Biochemist: How does this 86-residue minibinder sit on its target, the plasmid stabilization system protein ParE from Rhodospirillales?

The target sequence is MPPRYRLTDAAAADVERVLRHTAATFGPAQRDRYAALLERAAEALADNPRRPGALARPDLPGGLFSFRLDRVAGRRGAAAHVLYYRVLKTDEATVLIVRVLHEHMEPGLHVSGLMAEDAD

The starting design is DEEEYSGFSLMTKKEKRENVKRTKKKARKLAGLEGEEDEDDEESRALVAVYLYKQMKKNGVPEEERKFALKSLMRFVESVEEEEKQ

Predicted starting complex, target first:
């Protein structure tokens, strides 16, 4: 059966980095809670890629959208990361998550090289 | 100061207190001050800031992000300290 969402290698590395730092800083229980939050966001996007809070980003190459993680955290400001993703038009997956970046990072600096890598 | 770096408000009050205590202990160990008590919160927070920044770098937090993440984490520490005084 097709997966509901996929992560690029870069997005997977982003998530690994965030969770590694979370575990080191706050412990494994908080790492697990934050991992569950990320999964919840990714599944929510797979269910409805244009759900409330999803913003089209025509300023970025590749037809990307952004979705703030705090939209599924139950309180505004409860999470600092943003999922950047593409909506797929195949049965293989609904959503391709391209990066998971801190809200204060400039996404354009972090997605342009990935467009070349993901062209395959 | 807007966003919590790793959703730390999801932690229980007990978890927050234990985390800050552990973080302060690790920060003092890094500084070579293990076993000594801080005289004030500003000294303690300075040691914690150094420790947390080192952890960010070690765990691959992008340089662009570190300043903002550190600010968020130091506010977390401060909020826990203020709750303990009440």
């Amino acid at each position: 059966m097709p997966p509901r969402y996929r992560l690029t290698d870069a997005a997977a590395a982003d998530v690994e980095r965030v969770l590694r730092h979370t575990a080191a800083t706050f412990g494994p229980a908080q790492r697990d809670r934050y991992a569950a939050l990320l999964e919840r966001a990714a599944e929510a996007l797979a269910d409805n890629p244009r759900r409330p809070g999803a913003l089209a980003r025509p300023d970025l190459p590749g037809g990307l959208f952004s979705f703030r993680l705090d939209r599924v955290a139950g309180r505004r400001g409860a999470a600092a990361h943003v999922l950047y993703y593409r909506v797929l038009k195949t049965d293989e997956a609904t959503v391709l998550i391209v990066r998971v970046l801190h809200e204060h990072m400039e996404p354009g600096l972090h997605v342009s090289g990935l467009m070349a890598e993901d062209a395959d | 100061d807007e966003e919590e770096y790793s959703g730390f408000s999801l932690m229980t009050k007990k978890e927050k207190r234990e985390n800050v205590k552990r973080t302060k202990k690790k920060a003092r160990k890094l500084a070579g001050l293990e076993g000594e008590e801080d005289e004030d919160d500003e000294e303690s927070r300075a040691l914690v800031a150094v420790y947390l920044y080192k952890q960010m770098k070690k765990n691959g937090v992008p340089e662009e992000e570190r300043k903002f993440a550190l600010k968020s984490l130091m506010r977390f520490v401060e909020s826990v300290e203020e709750e303990e005084k009440q």

Structural biologist: All structures and binding outcomes here are computed predictions, not measurements. The binder's N-terminal loop runs along the target loop around Arg75 to Ala80. Binder Phe8, Met11, Asn19, Leu73 and Phe76 gather around target Phe26, while binder Tyr5, Met56, Asn59 and Val61 meet target His21. The start of binder helix 3 covers target Met105.

Biochemist: What happens with P62F, in the loop before helix 3?

Structural biologist: It outperforms the starting design in silico and becomes the parent sequence. Proline rests against target Met105, and phenylalanine keeps that contact while also reaching target Arg17. The larger ring probably helps by covering more surface, since both methionine and arginine can lie against an aromatic face.

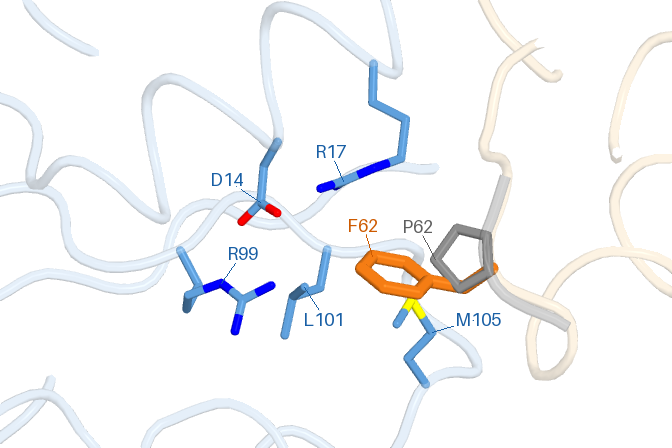
P62F is shown with the old side chain gray, the new one orange, and target residues including Arg17 and Met105 blue. In every panel, a dashed line is a polar contact in that particular model; some don't hold up in repeat predictions, and the text doesn't count them.

Biochemist: And F8N, in the N-terminal loop?

Structural biologist: This variant ranks higher, so the parent sequence now carries both replacements. Asparagine contacts target Phe26, as phenylalanine does. Nearby, binder Tyr5 and Gly7 gain backbone hydrogen bonds with target Ala80 and Ala78, and binder Ser6 meets target Tyr34. The smaller side chain may let the loop settle more closely.

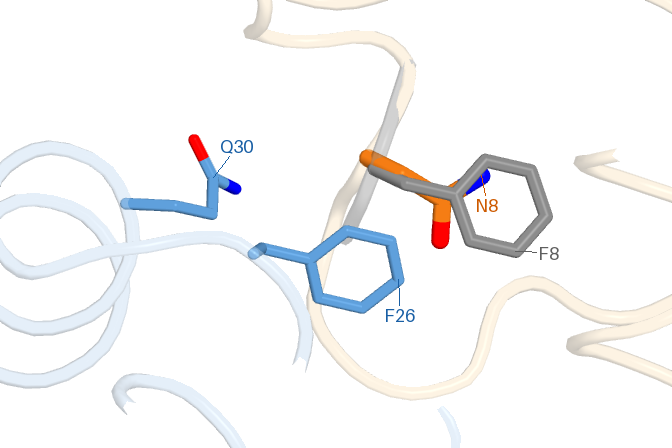
F8N is shown beside target Phe26 and Gln30.

Biochemist: What does F62E do?

Structural biologist: It ranks far lower, and Phe62 stays. Glutamate still touches target Met105 and forms a salt bridge with target Arg17, but binder Tyr5 loses its backbone bond to target Ala80. An ion pair here apparently cannot replace the ring's broad packing.

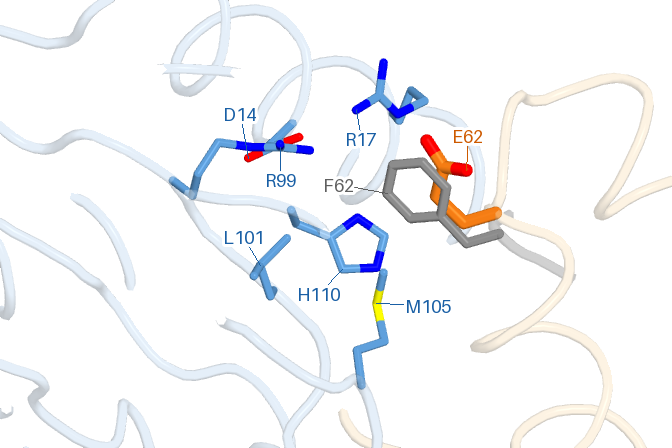
F62E appears with target Asp14, Arg17 and Met105.

Biochemist: How about F76M, in helix 3?

Structural biologist: By the score, it is far inferior to the parent sequence. Either side chain reaches target Phe26, but with methionine, binder Tyr5 loses its backbone bonds to target Tyr34 and Ala80, and binder Ser6 leaves that same Tyr34. A rigid ring may support the neighbouring loop better than a flexible chain does.

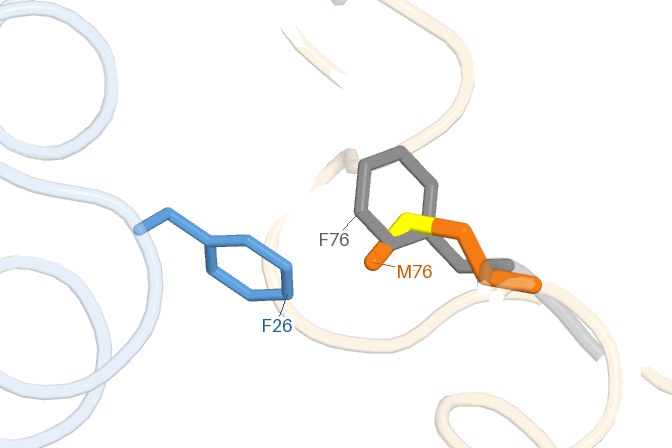
F76M is drawn next to target Phe26.

Biochemist: What about E64Y, earlier in that helix?

Structural biologist: It underperforms heavily in silico. Glutamate hydrogen-bonds to target His110 and the backbone of target Glu106 while lying against Met105. Tyrosine touches Met105 and His110 without those bonds, and several contacts shift elsewhere. The site seems to favor the hydrogen-bond acceptors of a carboxylate.

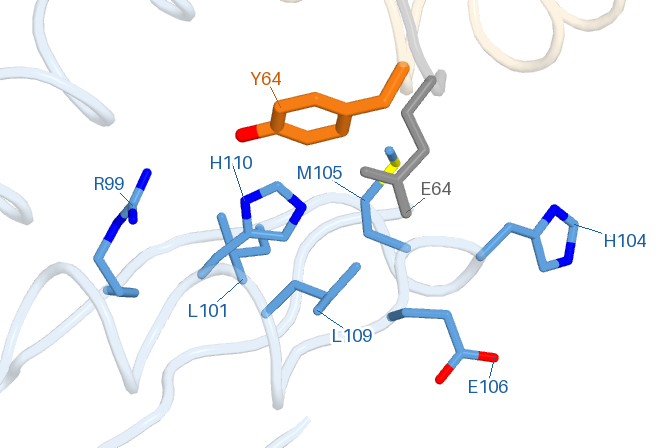
E64Y is shown with target Met105, Glu106 and His110.

Biochemist: Where does Y5M, in the N-terminal loop, rank?

Structural biologist: It ranks lower than the parent sequence. Tyrosine nestles among target His21, His81 and His102, with its backbone bonded to target Tyr34 and Ala80. Methionine makes no lasting contact, and its binder neighbours Glu4 and Ser6 lose hydrogen bonds too. The ring likely anchors this stretch of loop.

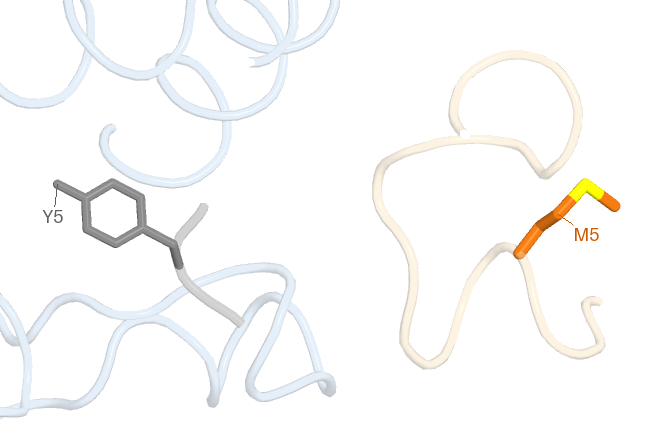
Y5M is shown with the old binder laid onto the new pose and no target residue near enough to draw.

Biochemist: And N59T, in helix 2?

Structural biologist: That variant is far inferior by the score. Asparagine lies against target Arg20 and His21, and its backbone hydrogen-bonds to that arginine. With threonine, the prediction cannot place the binder reliably. Branching close to the backbone might disturb the helix end, but there are no dependable contacts to confirm it.

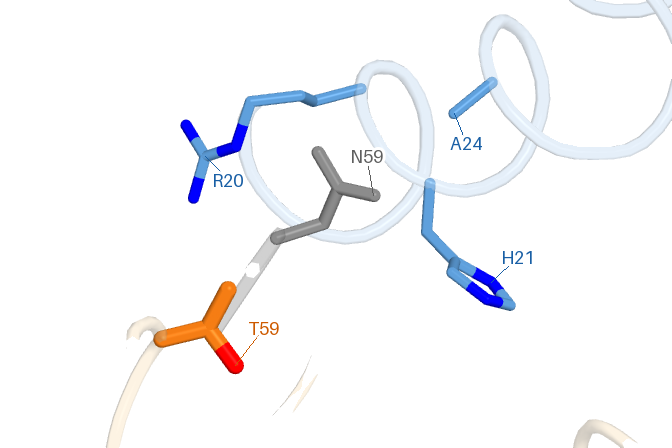
N59T is laid onto the earlier design's pose, beside target Arg20, His21 and Ala24.

Biochemist: What comes of N19I, in helix 1?

Structural biologist: It ranks about level, so the parent sequence is unchanged. Isoleucine preserves the contact with target Phe26 but gives up asparagine's hydrogen bond to the backbone of target Thr25. Backbone bonds from binder Tyr5 and Gly60 also go. Nonpolar packing may offset those losses.

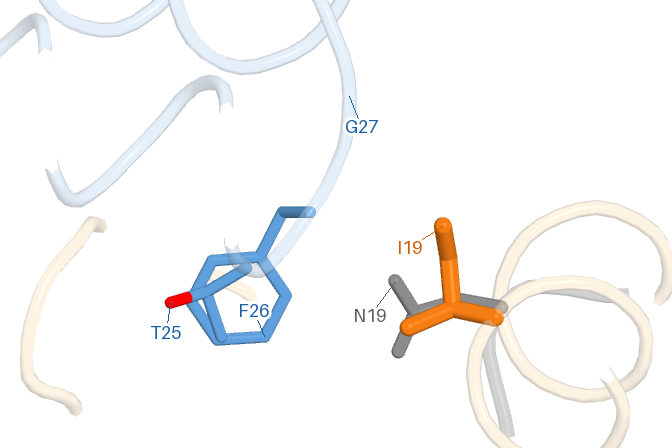
N19I appears with target Thr25, Phe26 and Gly27.

Biochemist: How does M11H fare, in the loop before helix 1?

Structural biologist: It underperforms by a wide margin in silico. Methionine fits against target Phe26 and Gln30, whereas the histidine variant has no trustworthy docked position. A rigid, polar ring may be a poor match for a space filled by a pliable, nonpolar chain.

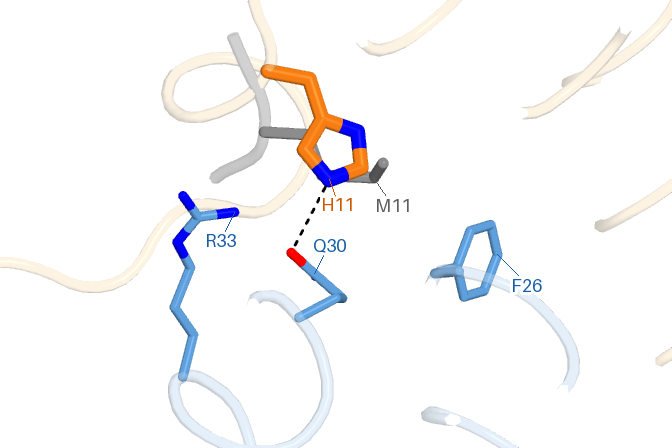
M11H is shown near target Phe26, Gln30 and Arg33.

Biochemist: And M11F?

Structural biologist: It too ranks far lower than the parent sequence. The binder's placement is again uncertain, so nothing can be said to replace methionine's contacts. Because phenylalanine is nonpolar, the two variants together suggest that Met11's slim, flexible shape matters beyond its hydrophobicity.

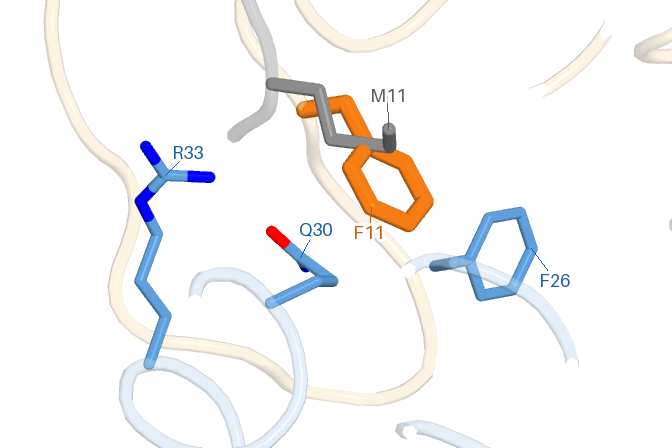
M11F is laid onto the earlier design's pose, near target Phe26, Gln30 and Arg33.

Biochemist: What does E64M give?

Structural biologist: The variant is much inferior by the score. Methionine only grazes target Leu109 and His110, without glutamate's hydrogen bonds or its contact with target Met105. Binder Glu4 and Gly7 also lose backbone bonds. As with tyrosine, the missing carboxylate is a plausible cause.

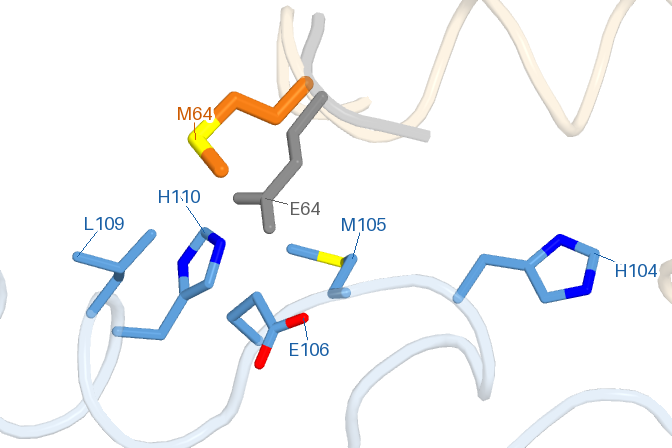
E64M is drawn with target Met105, Glu106, Leu109 and His110.

Biochemist: How does Y5T compare?

Structural biologist: In silico, it underperforms the parent sequence. Threonine has no persistent contact with the target histidines that surround tyrosine, and binder Glu4 loses its backbone bond to target Ala80. Since neither methionine nor threonine holds on here, the site probably needs a broad aromatic group.

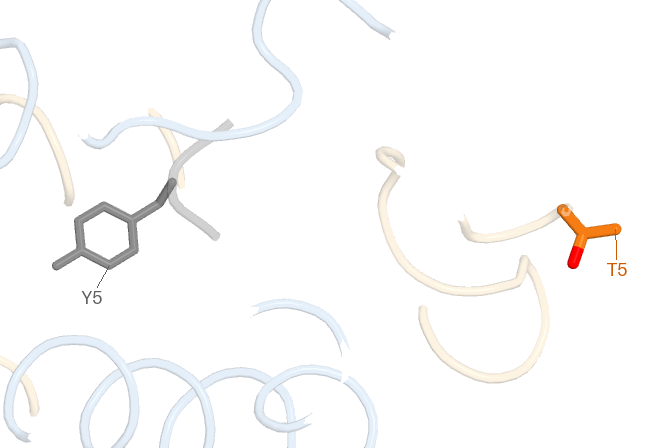
Y5T is shown with the old binder laid onto the new pose and no target residue within drawing distance.

Biochemist: What about E4G, next door?

Structural biologist: It is superior by the score and joins the parent sequence. Glutamate has a salt bridge to target Arg75 and backbone bonds to target Gly77 and Ala80, while glycine merely brushes that loop. However, binder Ser9 gains a backbone bond to Arg75, and binder Leu10 moves from target Arg33 to Arg75 and Ala78. Glycine's flexibility may allow a better overall fit, although binder Gly60 and Leu73 also shed contacts.

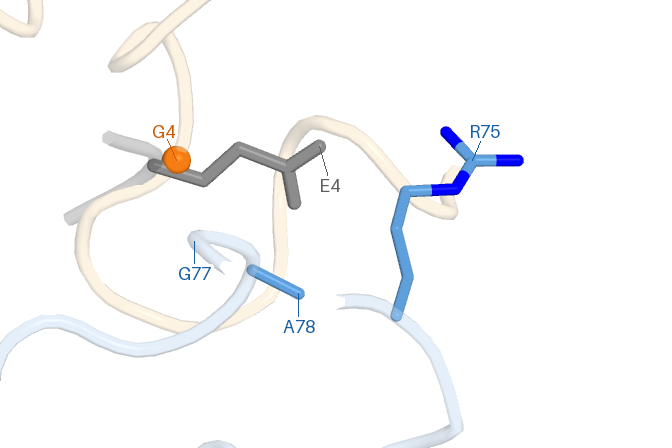
E4G appears beside target Arg75, Gly77 and Ala78.

Biochemist: What is the outcome for N19M?

Structural biologist: It ranks lower. Methionine touches target Thr25 and Phe26 but lacks asparagine's bond to the Thr25 backbone. Binder Arg22 picks up such a bond, while binder Ser9 loses its own to target Arg75. Isoleucine also lacks the asparagine bond and ranks level, so that loss alone is an unlikely explanation.

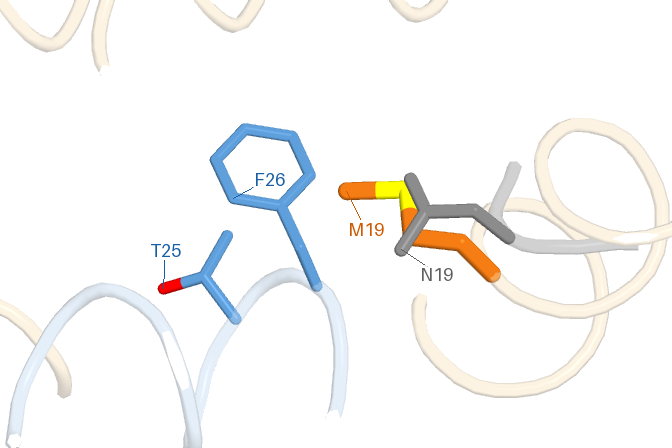
N19M is shown against target Thr25 and Phe26.

Biochemist: And R22K, further along helix 1?

Structural biologist: It is comparable by the score, and the parent sequence keeps arginine. That side chain only skims target Thr25, Phe26 and Gly27, and lysine has no consistent contact. Exchanging positive residues at the rim seems to matter little.

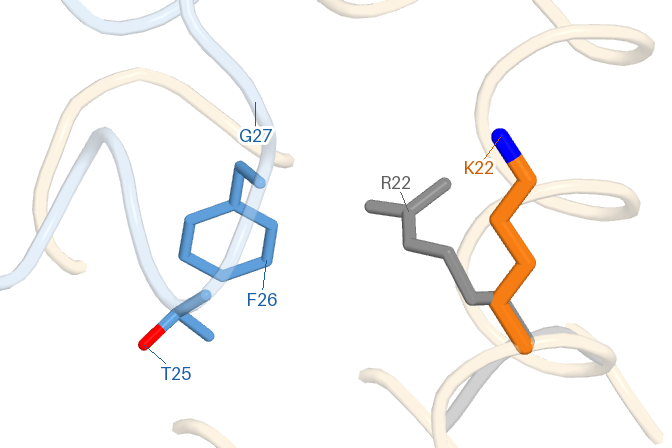
R22K is drawn with target Thr25, Phe26 and Gly27.

Biochemist: What happens with A69T, in helix 3?

Structural biologist: The variant ranks far lower. Alanine sits just within reach of target His102, and with threonine no reliable arrangement of the complex emerges. A larger, branched residue could crowd this spot or strain the helix, though the contacts cannot settle the cause.

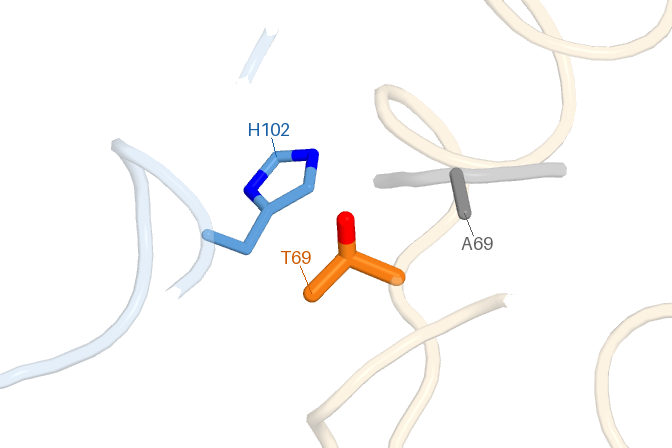
A69T is laid onto the earlier design's pose, next to target His102.

Biochemist: How about L73H, a turn further on?

Structural biologist: It underperforms in silico. Leucine leans on target Phe26. Histidine keeps that contact and adds target Thr25, while binder Phe68 gains target His102. The added contacts do not explain the result, but a polar ring may suit the nonpolar cluster around Phe26 less well.

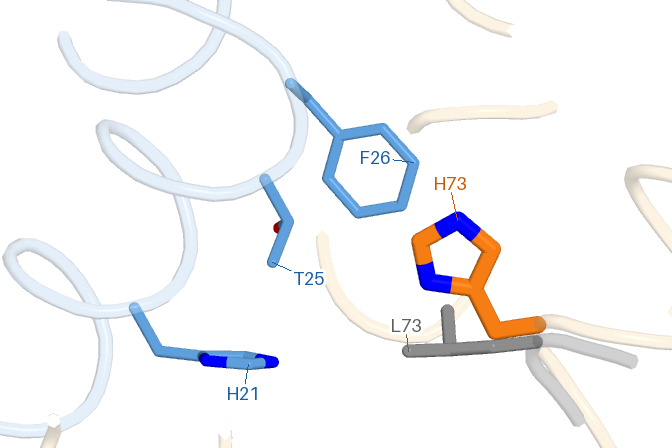
L73H appears with target His21, Thr25 and Phe26.

Biochemist: What does N8H do?

Structural biologist: By the score it is inferior to the parent sequence. Histidine meets target Phe26 just as asparagine does, but binder Ser9 and Leu10 let go of target Arg75. Asparagine outranks both phenylalanine and histidine here, which suggests that this loop prefers a compact residue to a ring.

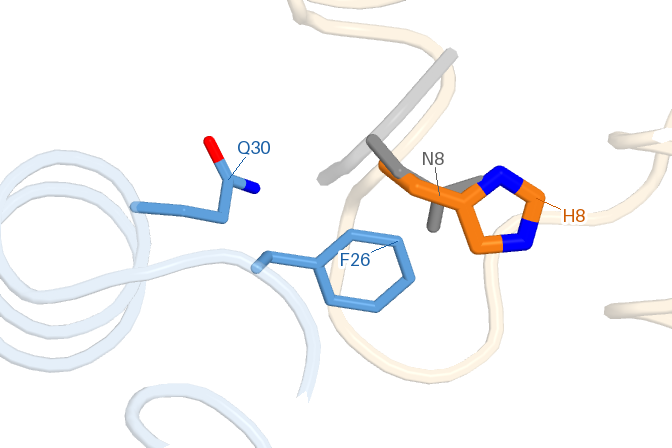
N8H is shown beside target Phe26 and Gln30.

Biochemist: And S6F, in the same loop?

Structural biologist: It ranks much lower. Serine hydrogen-bonds to target Thr22 and tucks against target Tyr34. Phenylalanine keeps the backbone bond to target Gln30 but lies on target His21 and Phe26 instead. Binder Tyr5 loses that histidine, and binder Ser9 and Leu10 lose target Arg75. The bulky ring probably displaces its neighbours as well as removing a useful hydroxyl.

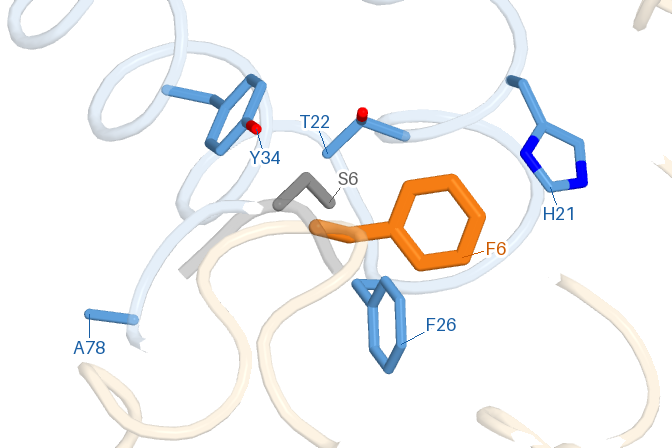
S6F is drawn among target His21, Thr22, Phe26 and Tyr34.

Biochemist: Which design is best overall?

Structural biologist: The one carrying E4G, F8N and P62F. It far outperforms the starting design in silico, and its interface is predicted with confidence.

Its sequence is DEEGYSGNSLMTKKEKRENVKRTKKKARKLAGLEGEEDEDDEESRALVAVYLYKQMKKNGVFEEERKFALKSLMRFVESVEEEEKQ

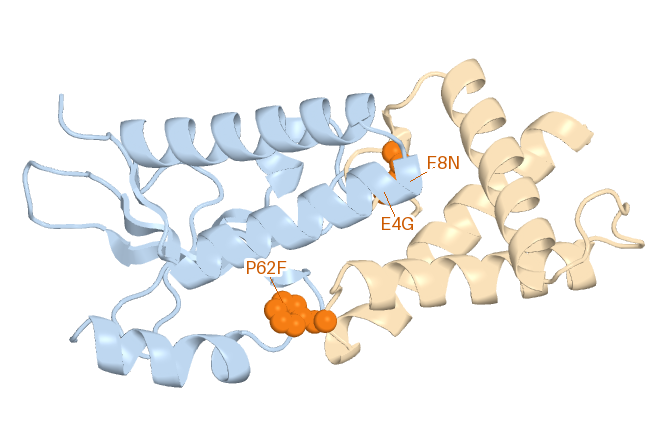
The whole final complex shows the target in pale blue, the binder in pale orange, and the side chains that differ from the start as orange spheres.

Biochemist: So what does this target want from a binder?

Structural biologist: The predictions favor a closely fitted N-terminal loop, with aromatic Tyr5 among the target's histidines, small Ser6 bonding to target Thr22, flexible Gly4 and compact Asn8. Around target Phe26, they favor the binder's pliable Met11, nonpolar Leu73 and aromatic Phe76, with asparagine or isoleucine at position 19. Elsewhere on the binder, they prefer Asn59 against target Arg20 and His21, Phe62 across target Arg17 and Met105, Glu64 bonding to target Glu106 and His110, and a small Ala69. Binder position 22 accepts arginine or lysine.

They disfavor the rings tried at binder positions 6, 8 and 11, methionine at 19, threonine at 59 or 69, and histidine at 73. They also argue against removing the aromatics at 5, 62 and 76 or the carboxylate at 64. A salt bridge alone is a poor guide, since at both 4 and 62 the higher-ranking residue goes without one.